# Fitting a minibinder to a Variovorax repeat protein

The binder covers a long, mostly helical surface of a tetratricopeptide repeat-containing protein from Variovorax, where hydrophobic patches lie among charged and polar side chains.

Target sequence: MKSQVDATRTLRGVVQSLGLSKHSVLRLIELGFVTPIKDDGNAWKFSFQDIVLLRSAQELRSARIPTRQILKALQQLKVTLPDELPLLGLRITAEGNRVTVRSADAHWEPESGQLILDLQIATGGGSVSFLPQDEADAADSAGLADRFARAEALEERAPEAAEALYRQILTDDPSYAHAYLNLGFMLCETGRCESAAALYEDGLRFCPDDPLMHFNRAVALEGIGNIDGALESYEESLRLQPDLLDAHRNAALLYADAGQQQMAIRHFSAFKRLQPERPLRSP

Starting binder, 93 residues: EIEKHQAAVEYYRDLLDNQGPKMSSDELYRLIDALEELQRAAKADFYRKFFEGTLTAEEIIIMAAIFADIFELLVRAYTLLLKRNDGGRYNKL

Here is the predicted structure of the unmutated complex.
């Protein structure tokens, strides 16, 4: 019995129920104000946010609001409204043959609108495995792990030697992720962020699913002023590890500096949610 | 209802304009919580009127501006909070 709700969320249903022309709806899609998806039948499916925006547009148009002002209002709504109705603070009740949505101090019934509820999260994981390495190594009497430990110890007192040792490790094992991470960090700290970005790019050819590699690449790209590249790399690190607190923090600040408020708030909210405890309130 | 939300936005904007750089982290977290609650309350009012079919063109314009203002204030407050002495550069093993 969801056919009537599904019908109102289609292009045909939107045009019929809202009295907007098909051209107007398609133009709003083209301008990015509404972002419907295509279902399995290749038909447009409009989200709750899309429906709110479209009904708001129709109300403003019927009131003869100038198009420029309509588009401004729609943009302001779009950055705030969720794609789907949030479940937090809402309760779903069945009363007779009706379904109602109830907030803390509000009661909603179907005859004046539609009920849409959806909340979904998915996660994934990865692993790395090693094979036996009993083969004789070339001339170096220290293994890779021993050389890595020496490079770490040298970073402050002999940074040029540490860099050389990290590069030697990477020559012998191009998939040694920790060497990329540490070397690239050193390069960034000495103002060579462009070299660090190139290094992380090389490392990603061998360690493409390392979330910290993508994160550090983002930091390096930010350091050289490649904002779009940095944001892409932060987002990839978060795709691989969604709870990476520092990636949310850095992405949020960078989105805010770039004027992308909606994306900034999404990452700020994630950062706040991932915190174990918040400061106490003042009385 | 709408006037109440407008007044709250102006109060928090004035607070950030005049006190923002001086606010402690605890004060900024409390401000962020208050702005998030204001946003929730304003959204609830907007959705209620939307589902009731009572949302006028004037109300849409005013509420859209209120949402945009709350968003701006949240970004300002979070930015002040997170830029204070935070390094954030990593990750070495």
């Amino acid at each position: 019995m969801k056919s009537q709700v599904d019908a109102t969320r289609t292009l045909r249903g939107v045009v019929q129920s809202l009295g907007l022309s098909k051209h107007s709806v398609l133009r709003l899609i083209e301008l990015g104000f509404v972002t419907p998806i295509k279902d399995d039948g290749n038909a447009w499916k409009f989200s709750f946010q899309d429906i709110v925006l479209l009904r708001s547009a129709q109300e403003l148009r019927s009131a003869r609001i100038p198009t420029r002002q309509i588009l401004k209002a729609l943009q302001q709504l779009k950055v705030t409204l969720p794609d789907e109705l949030p479940l937090l603070g809402l309760r779903i009740t069945a009363e007779g043959n009706r379904v109602t949505v109830r907030s803390a101090d509000a009661h909603w019934e179907p005859e004046s609108g539609q009920l849409i509820l959806d909340l979904q999260i998915a996660t994934g994981g990865g692993s790395v495995s090693f094979l036996p390495q009993d083969e004789a190594d070339a001339a170096d009497s220290a293994g890779l792990a021993d050389r890595f430990a020496r490079a770490e110890a040298l970073e402050e007192r002999a940074p040029e030697a540490a860099e050389a040792l990290y590069r030697q490790i990477l020559t012998d094992d191009p998939s040694y992720a920790h060497a990329y991470l540490n070397l690239g960090f050193m390069l960034c700290e000495t103002g060579r962020c462009e070299s660090a970005a190139a290094l992380y790019e090389d490392g990603l050819r061998f360690c493409p699913d390392d979330p910290l590699m993508h994160f550090n690449r983002a930091v390096a790209l930010e350091g050289i002023g490649n904002i779009d590249g940095a944001l892409e790399s932060y987002e990839e690190s978060l795709r691989l590890q969604p709870d990476l607190l520092d990636a949310h923090r850095n992405a949020a600040l960078l989105y805010a500096d770039a004027g992308q408020q909606q994306m900034a708030i999404r990452h700020f909210s994630a950062f706040k949610r991932l915190q174990p405890e918040r400061p106490l309130r003042s009385p | 209802e709408i006037e109440k939300h407008q007044a709250a936005v102006e109060y928090y904007r004035d607070l950030l304009d005049n006190q923002g750089p001086k606010m402690s982290s605890d004060e900024l977290y409390r401000l962020i919580d208050a702005l998030e609650e204001l946003q929730r309350a304003a959204k609830a009012d907007f959705y209620r009127k939307f589902f009731e079919g009572t949302l006028t063109a004037e109300e849409i314009i005013i509420m859209a501006a209120i949402f945009a203002d709350i968003f701006e204030l949240l970004v300002r407050a979070y930015t002040l909070l997170l830029k204070r002495n935070d390094g954030g550069r990593y990750n070495k093993l």

All structures and binding outcomes here are computed, not measured. Each candidate mutates the running best, initially the starting binder.

## Candidate 1

Problem: In binder helix 3, F67 contacts target L77 and T80, and L74 meets target I265. E52, in helix 2, has no steady partner. What does E52R/F67Y/L74Y do?

Solution: Predicted binding is reduced. Both tyrosines keep the old partners, but the binder shifts and its D33 loses a salt bridge to target K272. Added bulk may be responsible, though no mutation is isolated.

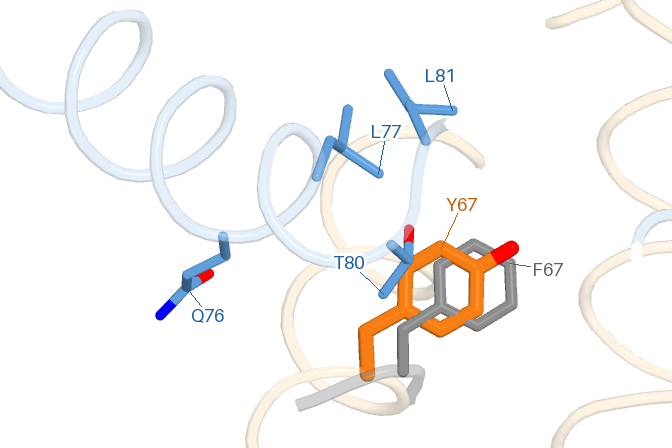
F67Y beside target L77 and T80, with the old side chain gray, the new one orange and target residues blue. Only one of the repeated predictions is pictured each time, with dashes for its possible hydrogen bonds; only those that persist from model to model count as bonds in the text.

## Candidate 2

Problem: Binder F50 rests against target V52 and R55, A64 faces target A73, Q76 and L77, and binder R48 makes no lasting contact. How does R48M/F50E/A64Y fare?

Solution: It comes out behind in the prediction. The binder moves, and none of the new residues holds a contact. Losing an aromatic ring at 50 or crowding position 64 could explain this.

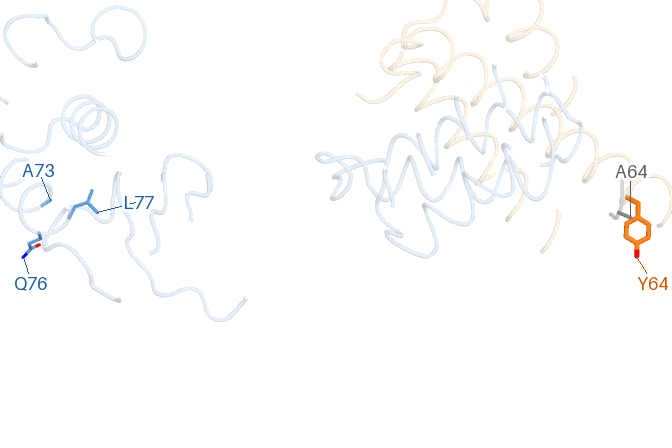
A64Y with target A73, Q76 and L77.

## Candidate 3

Problem: I61, in binder helix 3, touches target L60, I65 and Q69. Does moving its branch with I61L matter?

Solution: Predicted binding is essentially unchanged. Leucine keeps target L60 and I65, suggesting that either shape covers these hydrophobic partners.

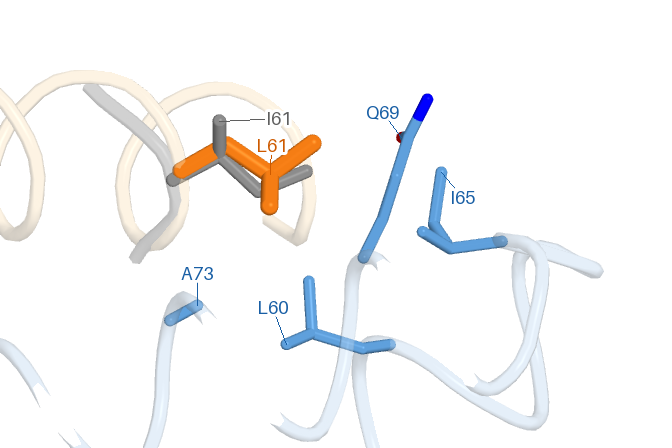
I61L with target L60, I65 and Q69.

## Candidate 4

Problem: Binder D33 forms salt bridges with target K272 and R278, A57 meets target L60, and loop residue R89 grazes target F185, E189 and V219. What follows from D33Q/A57F/R89F?

Solution: Computed binding goes down. F89 settles among target residues including F185, Y200 and V219, and F57 adds target E59, but Q33 forms neither bridge and the binder shifts. The losses apparently outweigh the new packing.

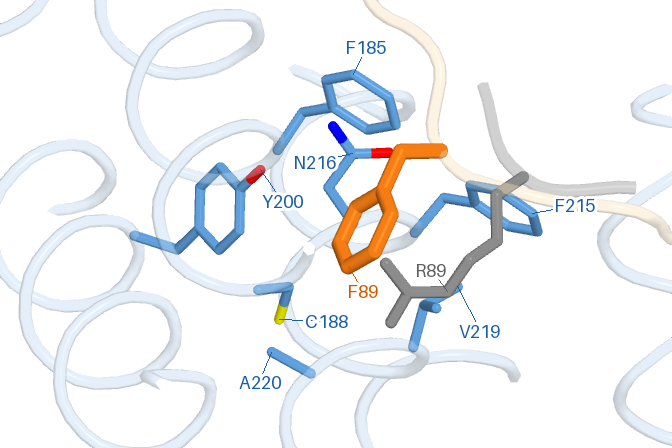
R89F near target F185, Y200 and V219, with the old binder overlaid on the new pose.

## Candidate 5

Problem: Binder F50 contacts target V52 and R55. In the binder's tail, G88 skims the target around R249, and L93 around N182. Does F50W/G88F/L93Q help?

Solution: Predicted binding stays about level. W50 adds target F48 and I51, F88 leans on target R249, and Q93 makes only glancing contact. More contacts need not mean a better prediction.

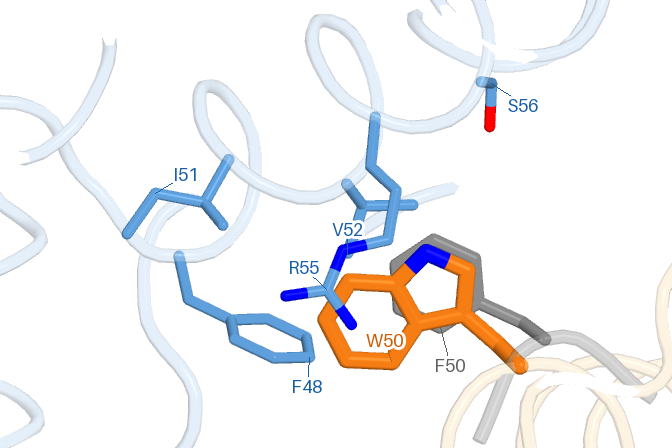
F50W with target F48, I51, V52 and R55.

## Candidate 6

Problem: Binder T56 brushes target E59, F71 spans target V79, T80, Q261, Q262 and I265, and D86 pairs with target R249. What does T56V/F71Y/D86E change?

Solution: Computed binding hardly moves. V56 remains peripheral, Y71 loses target V79 and T80, and E86 drops the salt bridge, which may therefore be dispensable.

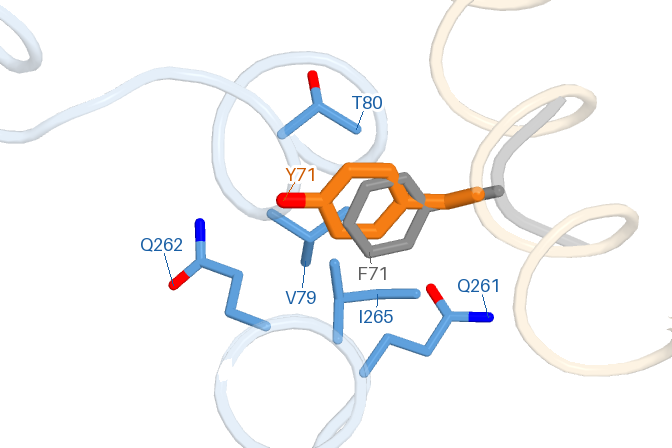
F71Y with target V79, T80, Q261, Q262 and I265.

## Candidate 7

Problem: T79, in binder helix 3, lightly touches target L253, A256 and F268. What if T79V swaps its hydroxyl for a methyl?

Solution: Predicted binding is about the same. Valine sits against target L253 and F268, a sensible hydrophobic match that is perhaps too small to matter.

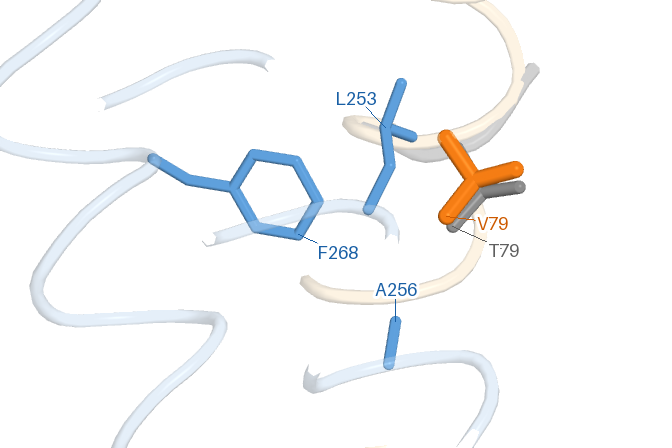
T79V with target L253, A256 and F268.

## Candidate 8

Problem: E72, also in binder helix 3, only just reaches target Q261. What comes of shortening it with E72S?

Solution: Predicted binding is improved, and E72S enters the running best. Serine's contact with target Q261 is equally faint, so contacts do not explain the gain. Removing an unpaired charge near the interface may help.

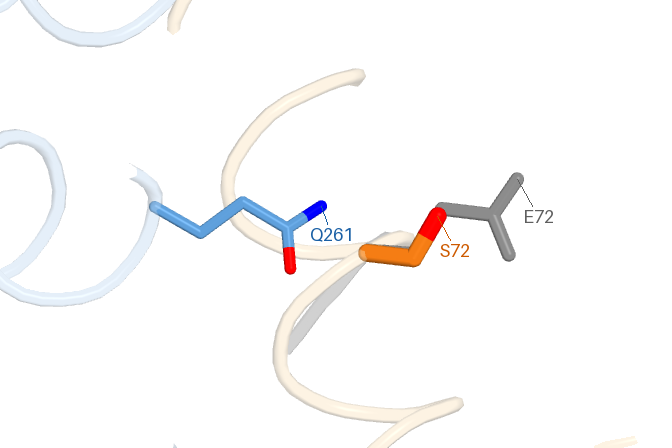
E72S with target Q261.

## Candidate 9

Problem: Near the end of binder helix 3, L82 nestles among target R249, L253, F268 and F271. How does the smaller L82V compare?

Solution: Computed binding is roughly unchanged. Valine keeps those partners and makes a backbone hydrogen bond to target R249, possibly offsetting losses such as binder K83's bridge to target D257.

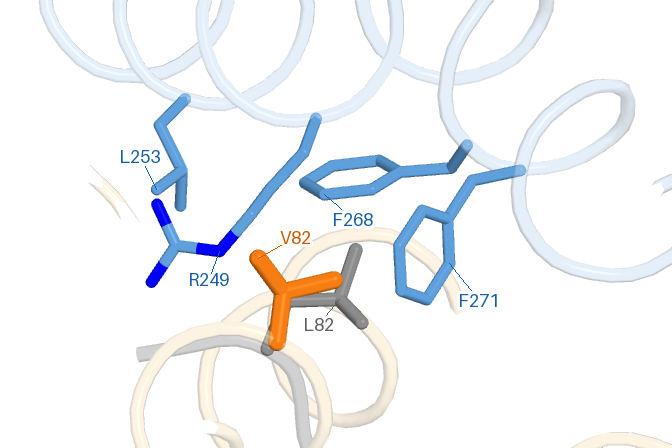
L82V with target R249, L253, F268 and F271.

## Candidate 10

Problem: In the running best, D33 on helix 2 forms a salt bridge with target K272. What does D33L do?

Solution: Predicted binding is weaker. Leucine merely grazes the lysine and cannot balance its charge. Together with candidate 4, this suggests that the acidic group matters.

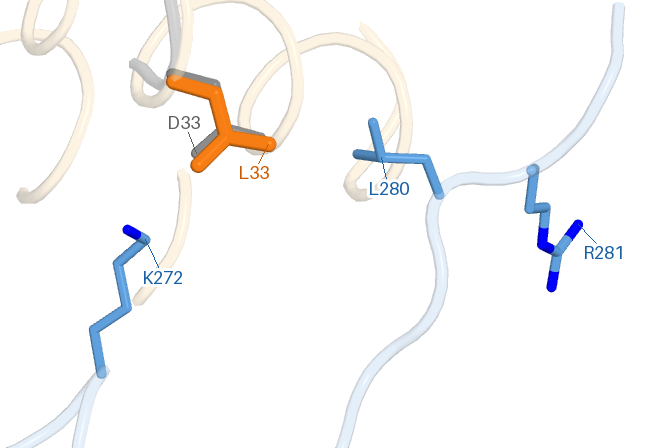
D33L with target K272, L280 and R281.

## Candidate 11

Problem: The neighboring binder residue, I32, lies against target K272. What happens with the polar replacement I32Q?

Solution: Computed binding goes down sharply. Glutamine scarcely reaches the lysine, binder L74 loses target I265, and binder K83 loses its bridge to target D257. Isoleucine probably steadies this region by covering the lysine's hydrocarbon stem.

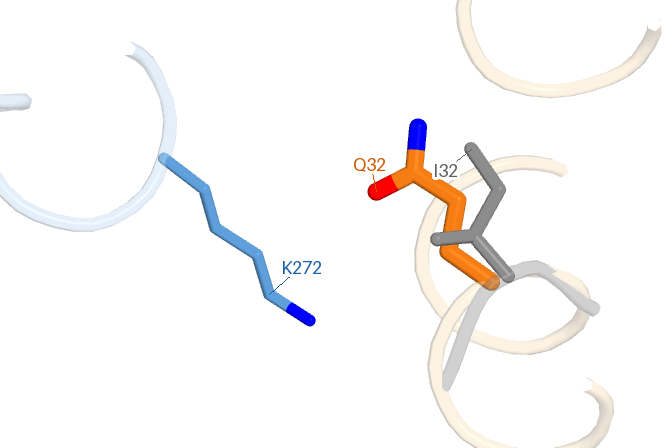
I32Q with target K272.

## Candidate 12

Problem: A64, in binder helix 3, sits against target A73, Q76 and L77. How does A64Q fare?

Solution: Predicted binding is reduced. Glutamine finds no steady partner, the binder shifts, and its F46 loses target V52 and L77. As with tyrosine in candidate 2, there seems to be too little room for a large side chain.

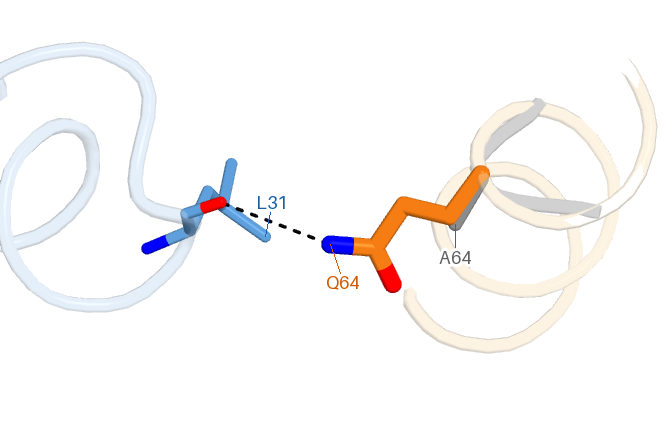
A64Q with target L31, the old binder overlaid on the new pose.

## Candidate 13

Problem: Y29, in binder helix 2, contacts target R278 in the running best. What does Y29W bring?

Solution: It comes out ahead in the prediction and is carried forward with E72S. Tryptophan reaches target F271, K272, R278 and P279, so its broader ring likely buries more surface.

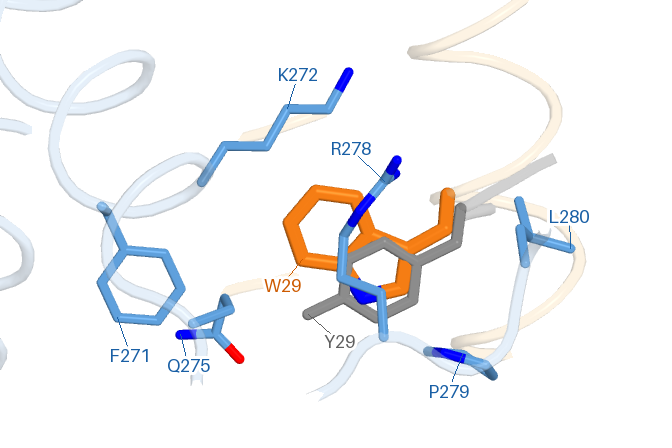
Y29W with target F271, K272, R278 and P279.

## Candidate 14

Problem: N85, in the binder's tail, has no steady target contact. Does N85L make a difference?

Solution: Predicted binding is effectively unchanged. Leucine meets target F271 and its backbone hydrogen-bonds to target R249, while binder W29 loses target P279. These changes may cancel.

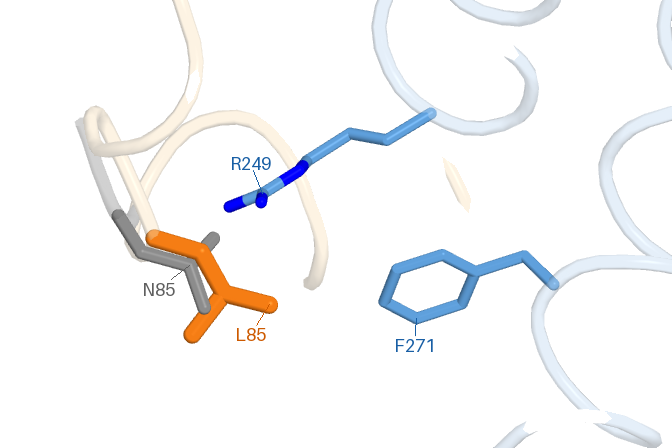
N85L with target R249 and F271.

## Candidate 15

Problem: Farther along the tail, Y90 covers target F185, C188 and V219. What if Y90G removes its side chain?

Solution: Computed binding holds about steady. Glycine only skims the patch, but binder R89 gains a salt bridge to target E189, which may compensate.

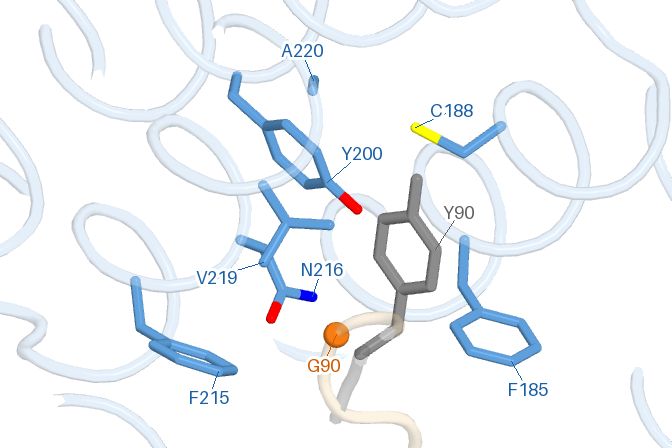
Y90G with target F185, C188 and V219.

## Candidate 16

Problem: The binder's terminal L93 makes a backbone hydrogen bond to target N182. How does L93T compare?

Solution: Predicted binding stays much the same. Threonine loses that bond and only brushes target L117 and L181, suggesting that this residue contributes little.

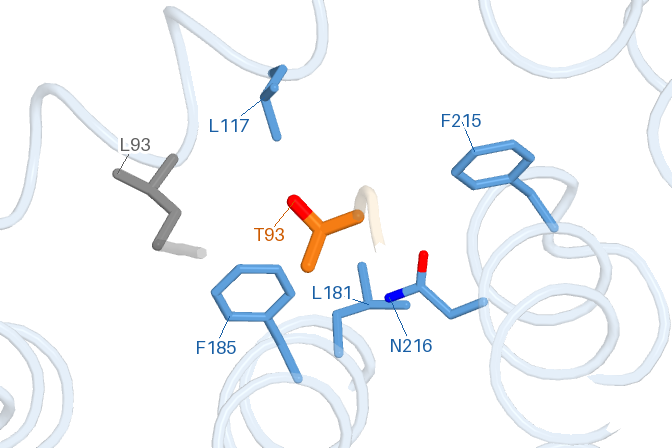
L93T near target L117 and L181, with the old binder overlaid on the new pose.

## Candidate 17

Problem: Y47, in binder helix 2, touches target F48 and L81. Binder K83 meets target L253 and pairs with D257, while binder K92 pairs with target E155 and contacts N182 and F185. What does Y47I/K83R/K92R do?

Solution: Predicted binding is stronger, and all three mutations are kept. I47 adds target L85, as does binder F51, and both arginines preserve the salt bridges while shedding some packing. Isoleucine may fit this hydrophobic patch better, but no single mutation can be credited.

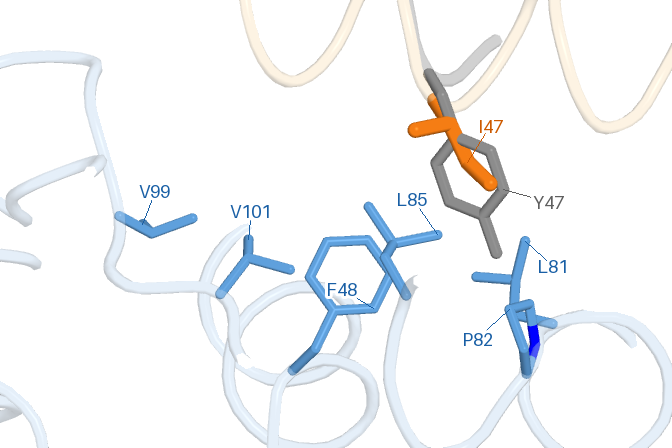
Y47I with target F48, L81 and L85.

## What this target wants

The overall best is candidate 17, carrying Y29W/Y47I/E72S/K83R/K92R. Its interface is confidently modelled, and its predicted binding is far stronger than the starting binder's.

Final sequence: EIEKHQAAVEYYRDLLDNQGPKMSSDELWRLIDALEELQRAAKADFIRKFFEGTLTAEEIIIMAAIFADIFSLLVRAYTLLLRRNDGGRYNRL

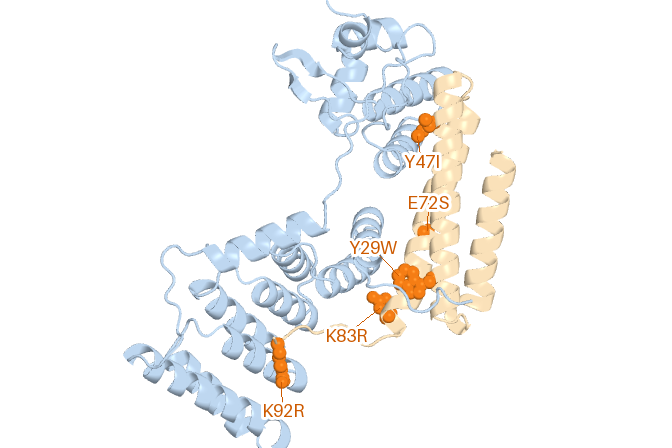
The final complex, with the target pale blue, the binder pale orange and side chains that differ from the start as orange spheres.

Around target K272, the predictions favor three complementary binder side chains: a broad aromatic at 29, a hydrophobic residue at 32 and an acid at 33. Avoid making 32 polar or removing the charge at 33.

Across the patch formed by target F48, V52, L77 and L81, the favored design presents hydrophobic F46, I47, F50, F51 and F67. Nearby binder position 64 is best kept small, since both candidates that enlarge it shift the pose and reduce predicted binding.

Farther along binder helix 3, the predictions prefer serine to glutamate at 72 and accept leucine or valine at 82. The best design also places positive charges at 83 and 92, opposite target D257 and E155. Single mutations at tail positions 85, 90 and 93 barely alter computed binding, so the predictions favor securing the fit of helices 2 and 3 over adding contacts in the tail.